Client: Which surface of the target does the binder cover?

Consultant: The target is a DUF4253 domain-containing protein from Xanthomonadaceae. Two binder helices cover a helix near its N-terminus, the following loop and a patch from later in the chain. None of these binders has been made or assayed, so structures and binding effects alike are computed.

Client: The target sequence is MEVSKSRAALLREIFAQGFRTPDWRHKEPPPVVSAEMFFADNDDNECIAVNLDDHPGVDFFRSKLADIAAKPEVAAVLVNIYDLDPVIYGGWPYAENVHILTSAPEEIVQDWAAELHSDGAAEGWPYGEPRQHPQAVDGQRWWWLSWD

The starting 76-residue minibinder is MSKELREFLDKVALILYQIQSSLAYELMLYDKKEADGTITEEEQKRYQELEEIEDEHIEVSDAYFKEVKKLKEENN

The predicted pose of the binder on its target:
Amino acid sequence: MEVSKSRAALLREIFAQGFRTPDWRHKEPPPVVSAEMFFADNDDNECIAVNLDDHPGVDFFRSKLADIAAKPEVAAVLVNIYDLDPVIYGGWPYAENVHILTSAPEEIVQDWAAELHSDGAAEGWPYGEPRQHPQAVDGQRWWWLSWD
Amino acid sequence: MSKELREFLDKVALILYQIQSSLAYELMLYDKKEADGTITEEEQKRYQELEEIEDEHIEVSDAYFKEVKKLKEENN
């Protein structure tokens, strides 16, 4: 019940952003949620970065992204929801990208991307800006991480 | 498992998903009203009723997917 309550709360947020059908990913900017919400009681070891060799599991990503989100120079860490098809069959939403809002210099962001086994970080919104997100202020930049 | 059974289970899964999305849509409207302080007493009552329905839906969905998982493991 507790795991299912967290999953229901995550889906409520995703659907609140207007994404209610399983085939939306080709038509609209994807929903974004906080890393805290995405990983709350999430027990799907393949909910993110599924194509990694020797995949480190969901606990690794939950812990590393929480550590990044707690840094004073990080204003937000958002998980970009790529695929809802697993949800139809009782699974968890799948994510392929993460966005980090930070004033940290590029070299530090690239260190975070390397620690996460990402392909590297790119500034901005290479595959489209989400419908909602915090606005960057005072030296903050949005960074995009992917696990292609 | 037979093709017919698999197709039936897929249709039930889709119905459960559609019910969940409809509950989420109406619940998020009340989430907003509660957060901004505009929710009425009558709306609070409906909100509680929907949360109870969501709890029942979660229970049914969990049981359903647990059984589907068993069937898939037995039949590869």
């Amino acid at each position: 019940m507790e795991v299912s309550k967290s999953r229901a709360a995550l889906l409520r947020e995703i659907f609140a952003q207007g994404f209610r059908t399983p085939d939306w990913r080709h038509k609209e900017p994807p929903p974004v949620v906080s890393a805290e919400m995405f990983f709350a009681d999430n027990d799907d070891n393949e909910c993110i970065a599924v194509n990694l060799d020797d995949h480190p599991g969901v606990d690794f990503f939950r812990s590393k992204l929480a550590d990044i989100a707690a840094k004073p120079e990080v204003a937000a860490v958002l998980v970009n929801i790529y695929d809802l098809d697993p949800v139809i069959y009782g699974g968890w939403p799948y994510a392929e990208n993460v966005h980090i809002l930070t004033s940290a210099p590029e070299e530090i962001v690239q260190d975070w991307a390397a620690e996460l086994h990402s392909d590297g970080a790119a500034e901005g919104w290479p595959y489209g800006e989400p419908r909602q997100h915090p606005q960057a202020v005072d030296g903050q930049r949005w960074w995009w991480l992917s696990w292609d | 498992m037979s093709k017919e059974l698999r197709e039936f289970l897929d249709k039930v899964a889709l119905i459960l998903y559609q019910i969940q999305s409809s509950l989420a849509y109406e619940l998020m409207l009340y989430d907003k009203k509660e957060a901004d302080g505009t929710i009425t007493e009558e709306e609070q009552k409906r909100y509680q009723e929907l949360e109870e329905i969501e709890d029942e839906h979660i229970e049914v969905s969990d049981a359903y997917f647990k059984e589907v998982k068993k069937l898939k493991e037995e039949n590869n």

What does the binder mutation Phe65→His do?

Consultant: Predicted binding is improved, making this candidate the current lead. Both rings, on helix 2, rest against target Tyr89 and Gly90, so the contacts don't explain the gain.

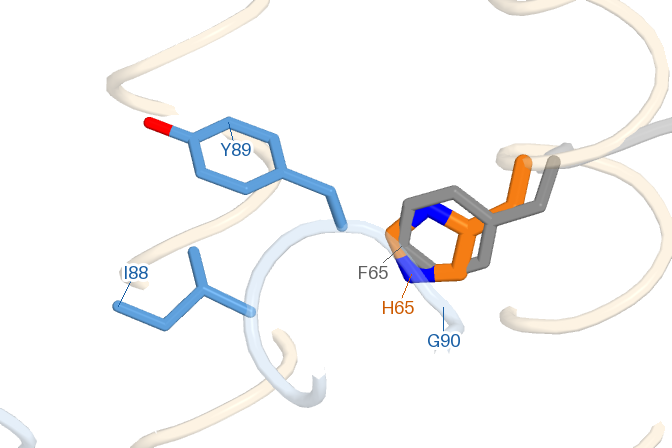
Phe65→His, old side chain gray and new orange, with target Ile88, Tyr89 and Gly90 in blue. Each close-up shows one of several predicted models, with close polar atoms joined by dashes; some don't hold up in repeat predictions, and the text doesn't count them.

Client: And Leu27→Trp, on helix 1?

Consultant: Predicted binding is unchanged, so leucine stays. Either side chain lies against target Arg12. Binder Ile58 gains contact with target Lys5, while binder Asp31 loses its salt bridge to Arg12.

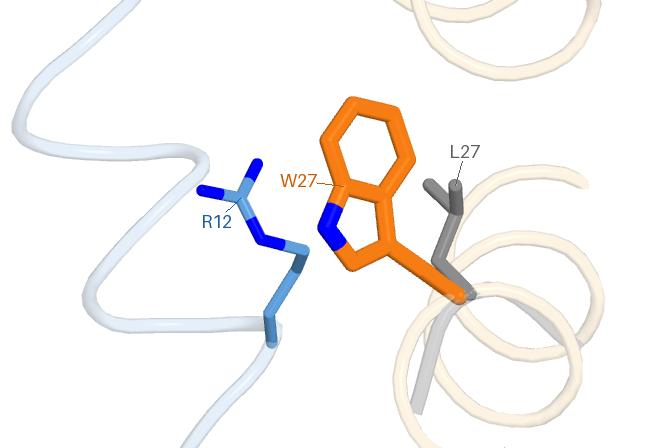
Leu27→Trp beside target Arg12.

Client: What about Gln20→Tyr, on the same helix?

Consultant: Predicted affinity holds steady. Glutamine only grazes target Ala8, Leu11 and Phe15. Tyrosine settles against the last two, but that isn't enough to replace the lead.

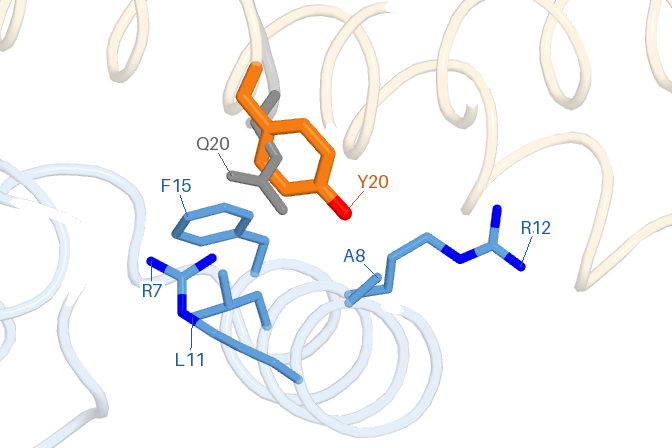
Gln20→Tyr with target Ala8, Leu11 and Phe15.

Client: How does Glu54→Lys fare, on helix 2?

Consultant: It is predicted to impair binding. Glutamate pairs with target Arg12, whereas lysine pairs with target Asp23 in a different binding pose. Repulsion from Arg12 may drive that shift.

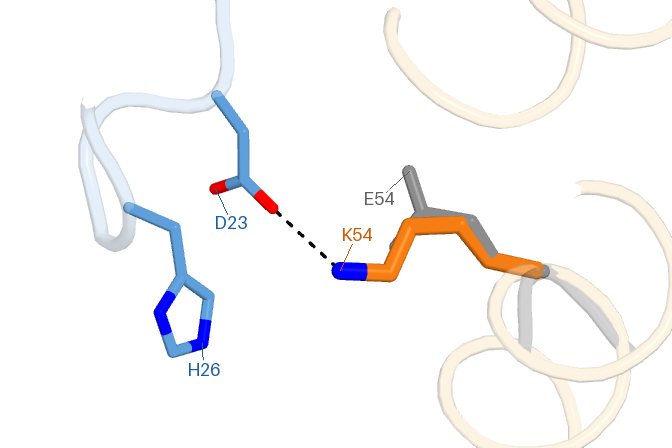
Glu54→Lys near target Asp23 and His26, with the old binder laid onto the new pose.

Client: And His65→Ile?

Consultant: Predicted affinity decreases. Isoleucine keeps target Tyr89 but loses Gly90. A flat ring may fit better than a branched chain against the backbone that glycine exposes.

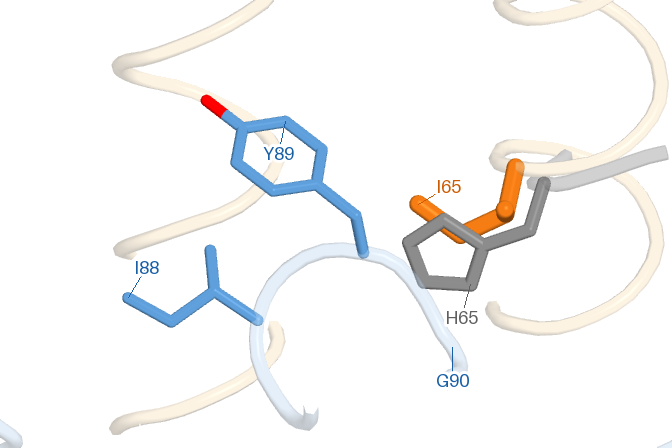
His65→Ile with target Tyr89 and Gly90.

Client: What happens with Asp31→Trp, on helix 1?

Consultant: Predicted binding is essentially unchanged, and the lead stands. Aspartate's salt bridge to target Arg12 disappears and tryptophan finds no lasting partner, though binder Ser21 gains contact with target Arg20. That bridge seems dispensable.

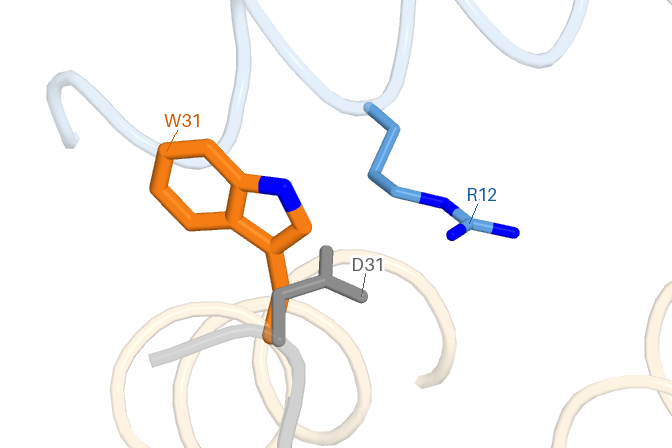
Asp31→Trp beside target Arg12.

Client: Take Asp31→Asn, Tyr47→Phe and His65→Phe together.

Consultant: The combination is computed to be unfavorable. Asn31 merely brushes target Arg12, position 47 loses its faint touch there, and Phe65 keeps histidine's partners. Undoing the earlier gain at 65 plausibly contributes.

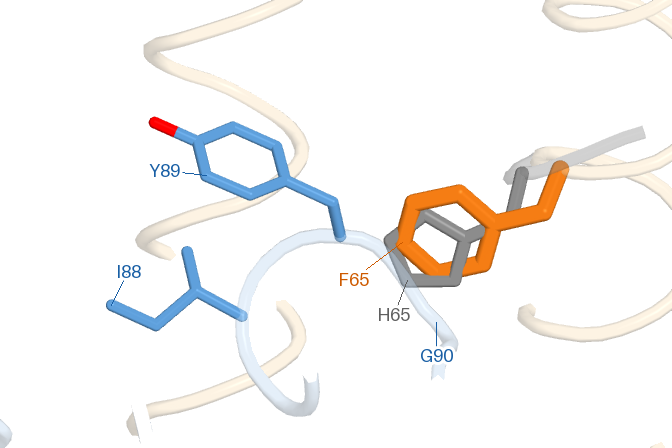
His65→Phe with target Tyr89 and Gly90.

Client: What of Tyr17→Leu, on helix 1?

Consultant: Predicted binding is sharply reduced. Tyrosine sits among target Phe15, Pro22, Val87 and Ile88, and with leucine the binder cannot be placed reliably. The large ring probably anchors it in this hydrophobic patch.

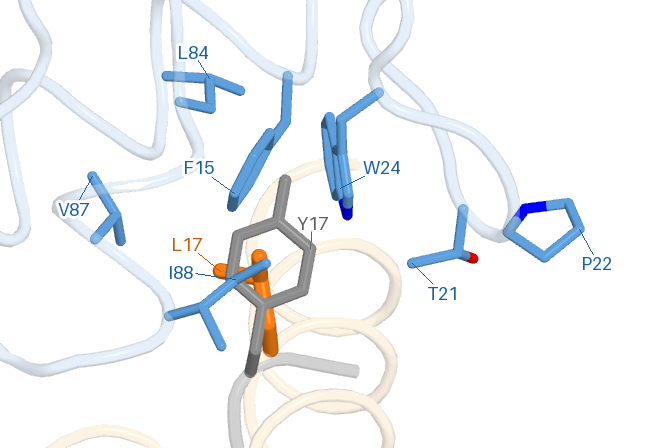
Tyr17→Leu among target Phe15, Pro22, Val87 and Ile88.

Client: And Leu14→His, Ser21→Glu and Asp36→Ser, all on helix 1?

Consultant: Predicted affinity increases, and all three join the lead. His14 presses on target Ile88, which leucine hardly reaches. Glu21 adds target Arg20 to serine's Phe15 contact, while position 36 stays clear of the target. Binder Asp10 also gains a hydrogen bond to target Tyr89. The credit can't be divided.

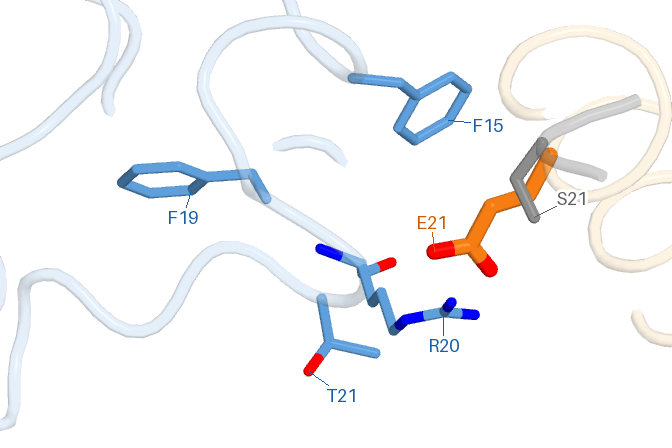
Ser21→Glu with target Phe15 and Arg20.

Client: How about Ala13→Glu, Tyr25→Phe and Glu54→His?

Consultant: They are computed to be strongly unfavorable, leaving no dependable pose. In the lead, Ala13 touches target Tyr89, Tyr25 lies on target Arg20, and Glu54 pairs with target Arg12. Crowding a charge into alanine's small space is one possible cause.

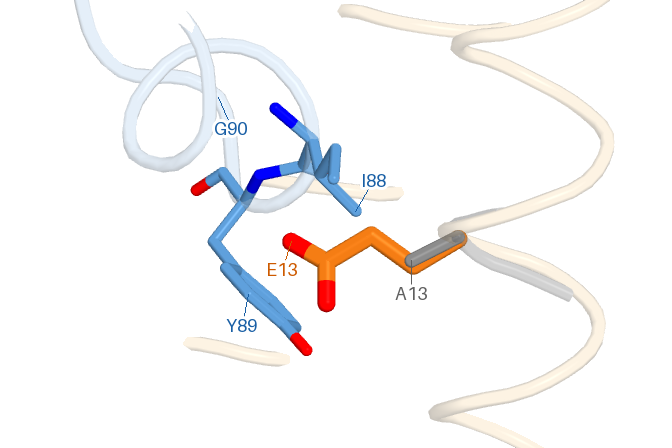
Ala13→Glu near target Ile88 and Tyr89, with the variant laid onto the earlier pose.

Client: And Gln20→Phe, Ala24→Gly and Tyr25→Gln?

Consultant: Predicted binding is reduced. Phe20 makes fuller contact with target Ala8, Leu11 and Phe15, and Gln25 keeps target Arg20. However, Gly24 loses alanine's hold on Phe15 and nearly leaves target Arg12. Glycine may also loosen the helix, though its effect isn't isolated.

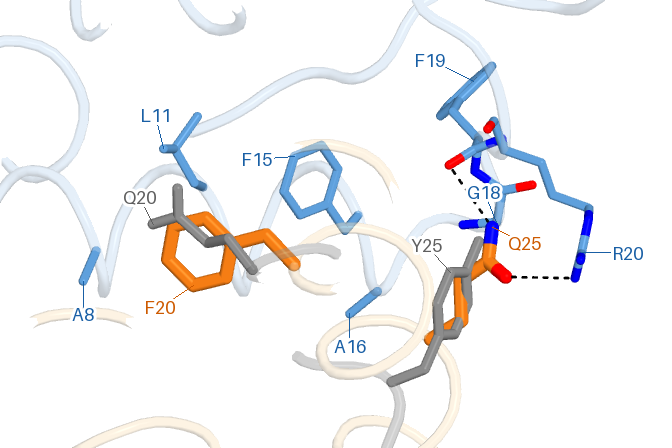
Gln20→Phe and Tyr25→Gln with target Ala8, Leu11, Phe15 and Arg20.

Client: What do Glu21→Asp and Asp55→Phe give?

Consultant: Predicted affinity decreases. The shorter Asp21 forms a salt bridge with target Arg20 but leaves Phe15. On helix 2, Phe55 trades a salt bridge with target Lys5 for a glancing touch. Either loss could matter.

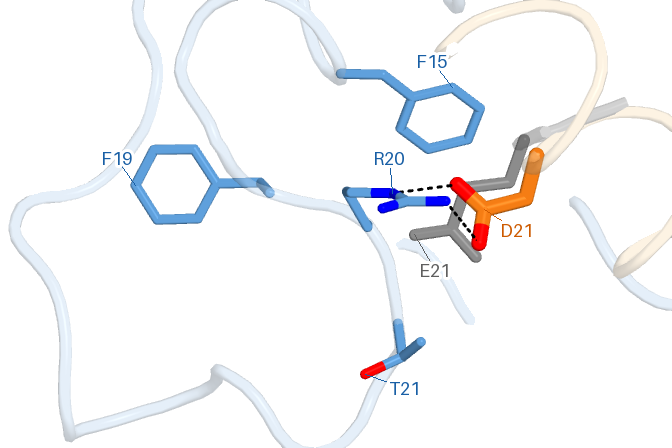
Glu21→Asp with target Phe15 and Arg20.

Client: And Glu21→Leu?

Consultant: This is predicted to improve binding and is carried forward. Leucine keeps target Phe15 and releases Arg20. Binder Ala24 gains target Leu11, and binder Tyr25 and Met28 gain Phe15. Better hydrophobic packing apparently outweighs the accompanying loss of binder Asp55's bridge to target Lys5.

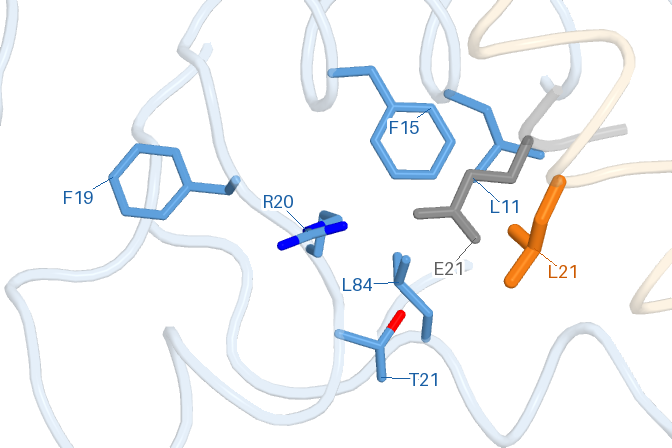
Glu21→Leu with target Leu11, Phe15 and Arg20.

Client: What about Ile53→Gln, on helix 2?

Consultant: It is computed to be favorable and enters the lead. Neither residue has a stable target contact. Binder Leu21 now reaches target Pro22, so the effect may be indirect, but its cause is unclear.

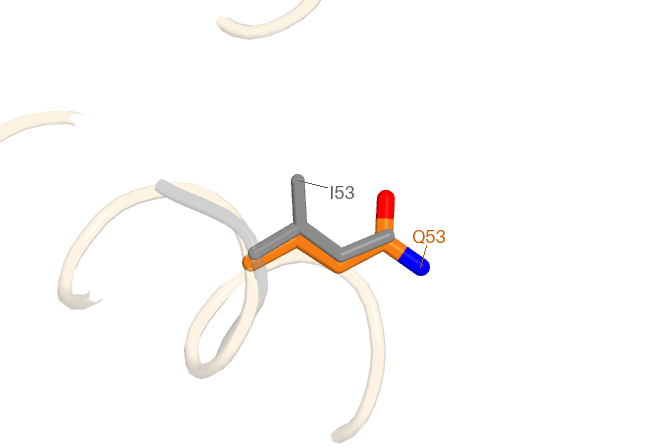
Ile53→Gln, with no target residue close enough to draw.

Client: How do Leu21→Phe and Met28→Leu fare?

Consultant: Predicted affinity decreases steeply. Phe21 keeps target Phe15 but exchanges Leu11 and Pro22 for Arg20, while Leu28 adds target Arg12 to methionine's Phe15 and Ala16. Binder Gln20 and Ala24 also lose Leu11, and binder Tyr17 shifts from target Leu84 to Pro22. The bulky ring may displace the helix, though Leu28 could share responsibility.

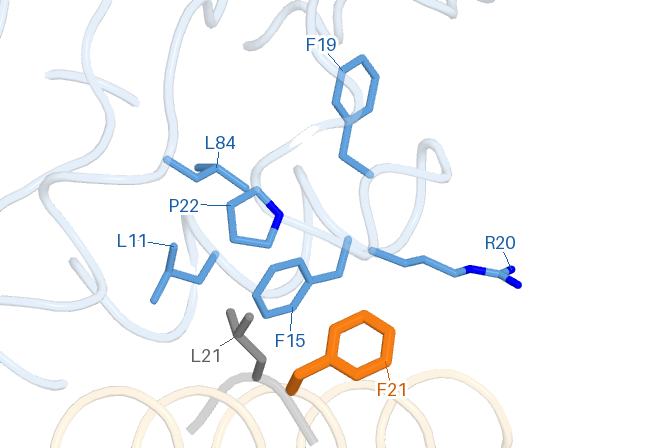
Leu21→Phe with target Leu11, Phe15, Arg20 and Pro22.

Client: And Gln20→Glu?

Consultant: Predicted binding is about the same, so the lead keeps glutamine. Glutamate retains target Leu11 and adds a salt bridge to target Arg7. The cost of stripping water from the charges may offset their attraction.

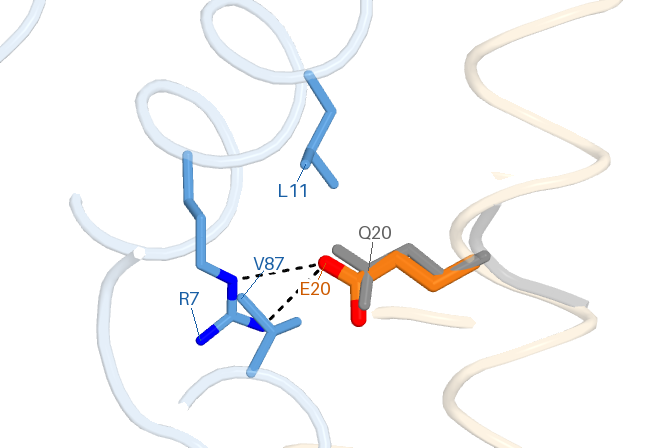
Gln20→Glu with target Arg7 and Leu11.

Client: What about Tyr17→His with Leu21→Ala?

Consultant: The pair is predicted to impair binding severely. His17 keeps target Ile88 but loses Leu84 and Val87, and Ala21 keeps Phe15 but loses Leu11 and Pro22. The smaller side chains probably leave this hydrophobic surface underfilled.

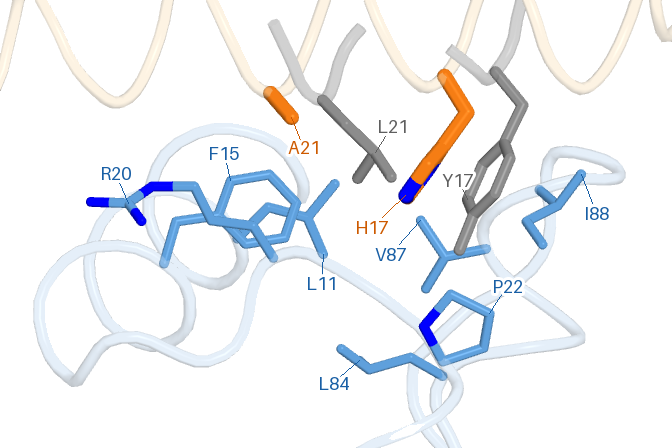
Tyr17→His and Leu21→Ala with target Leu11, Phe15, Pro22, Leu84, Val87 and Ile88.

Client: And Gln20→Glu with Glu54→Gln?

Consultant: Predicted binding is improved, and both are kept. Glu20 again pairs with target Arg7. Gln54 replaces the salt bridge to target Arg12 with a hydrogen bond, and binder Glu51 takes up a bridge to that arginine. Since Glu20 alone makes little difference, Gln54 appears to tip the balance, possibly in cooperation with it.

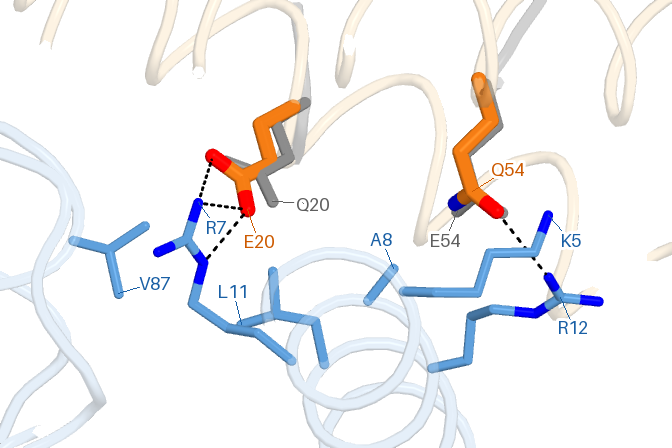
Gln20→Glu and Glu54→Gln with target Arg7, Leu11 and Arg12.

Client: Which candidate is best overall?

Consultant: That last one, with a confidently modelled interface and predicted binding far better than the start. It carries Leu14→His, Gln20→Glu, Ser21→Leu, Asp36→Ser, Ile53→Gln, Glu54→Gln and Phe65→His.

Its sequence is MSKELREFLDKVAHILYQIELSLAYELMLYDKKEASGTITEEEQKRYQELEEQQDEHIEVSDAYHKEVKKLKEENN

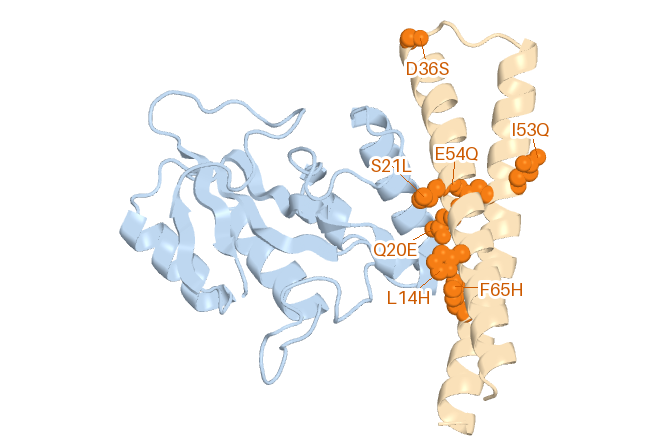
The final complex, target pale blue and binder pale orange, with side chains changed from the start as orange spheres.

Client: So what does this target want from a binder?

Consultant: The predictions favor a hydrophobic center on helix 1: a large aromatic Tyr17 against target Leu84, Val87 and Ile88, and a medium-sized Leu21 against target Leu11, Phe15 and Pro22. Binder Ala13, Ala24, Tyr25 and Met28 complete that face, though they are only changed in combinations. On helix 2, they favor histidine at 65 against target Tyr89 and Gly90, and glutamine at 53, away from the interface.

Around that center, they favor acidic or polar partners for the target's positive charges: Glu20 for Arg7, Glu51 and Gln54 for Arg12, and Asp55 for Lys5. Individual salt bridges seem to matter less than the packing, and binder positions 20, 27 and 31 tolerate substitution.

They disfavor shrinking Tyr17, placing lysine at 54 and putting isoleucine at 65. With less certainty, because other mutations come along, they also argue against glutamate at 13, glycine at 24, and phenylalanine or alanine at 21.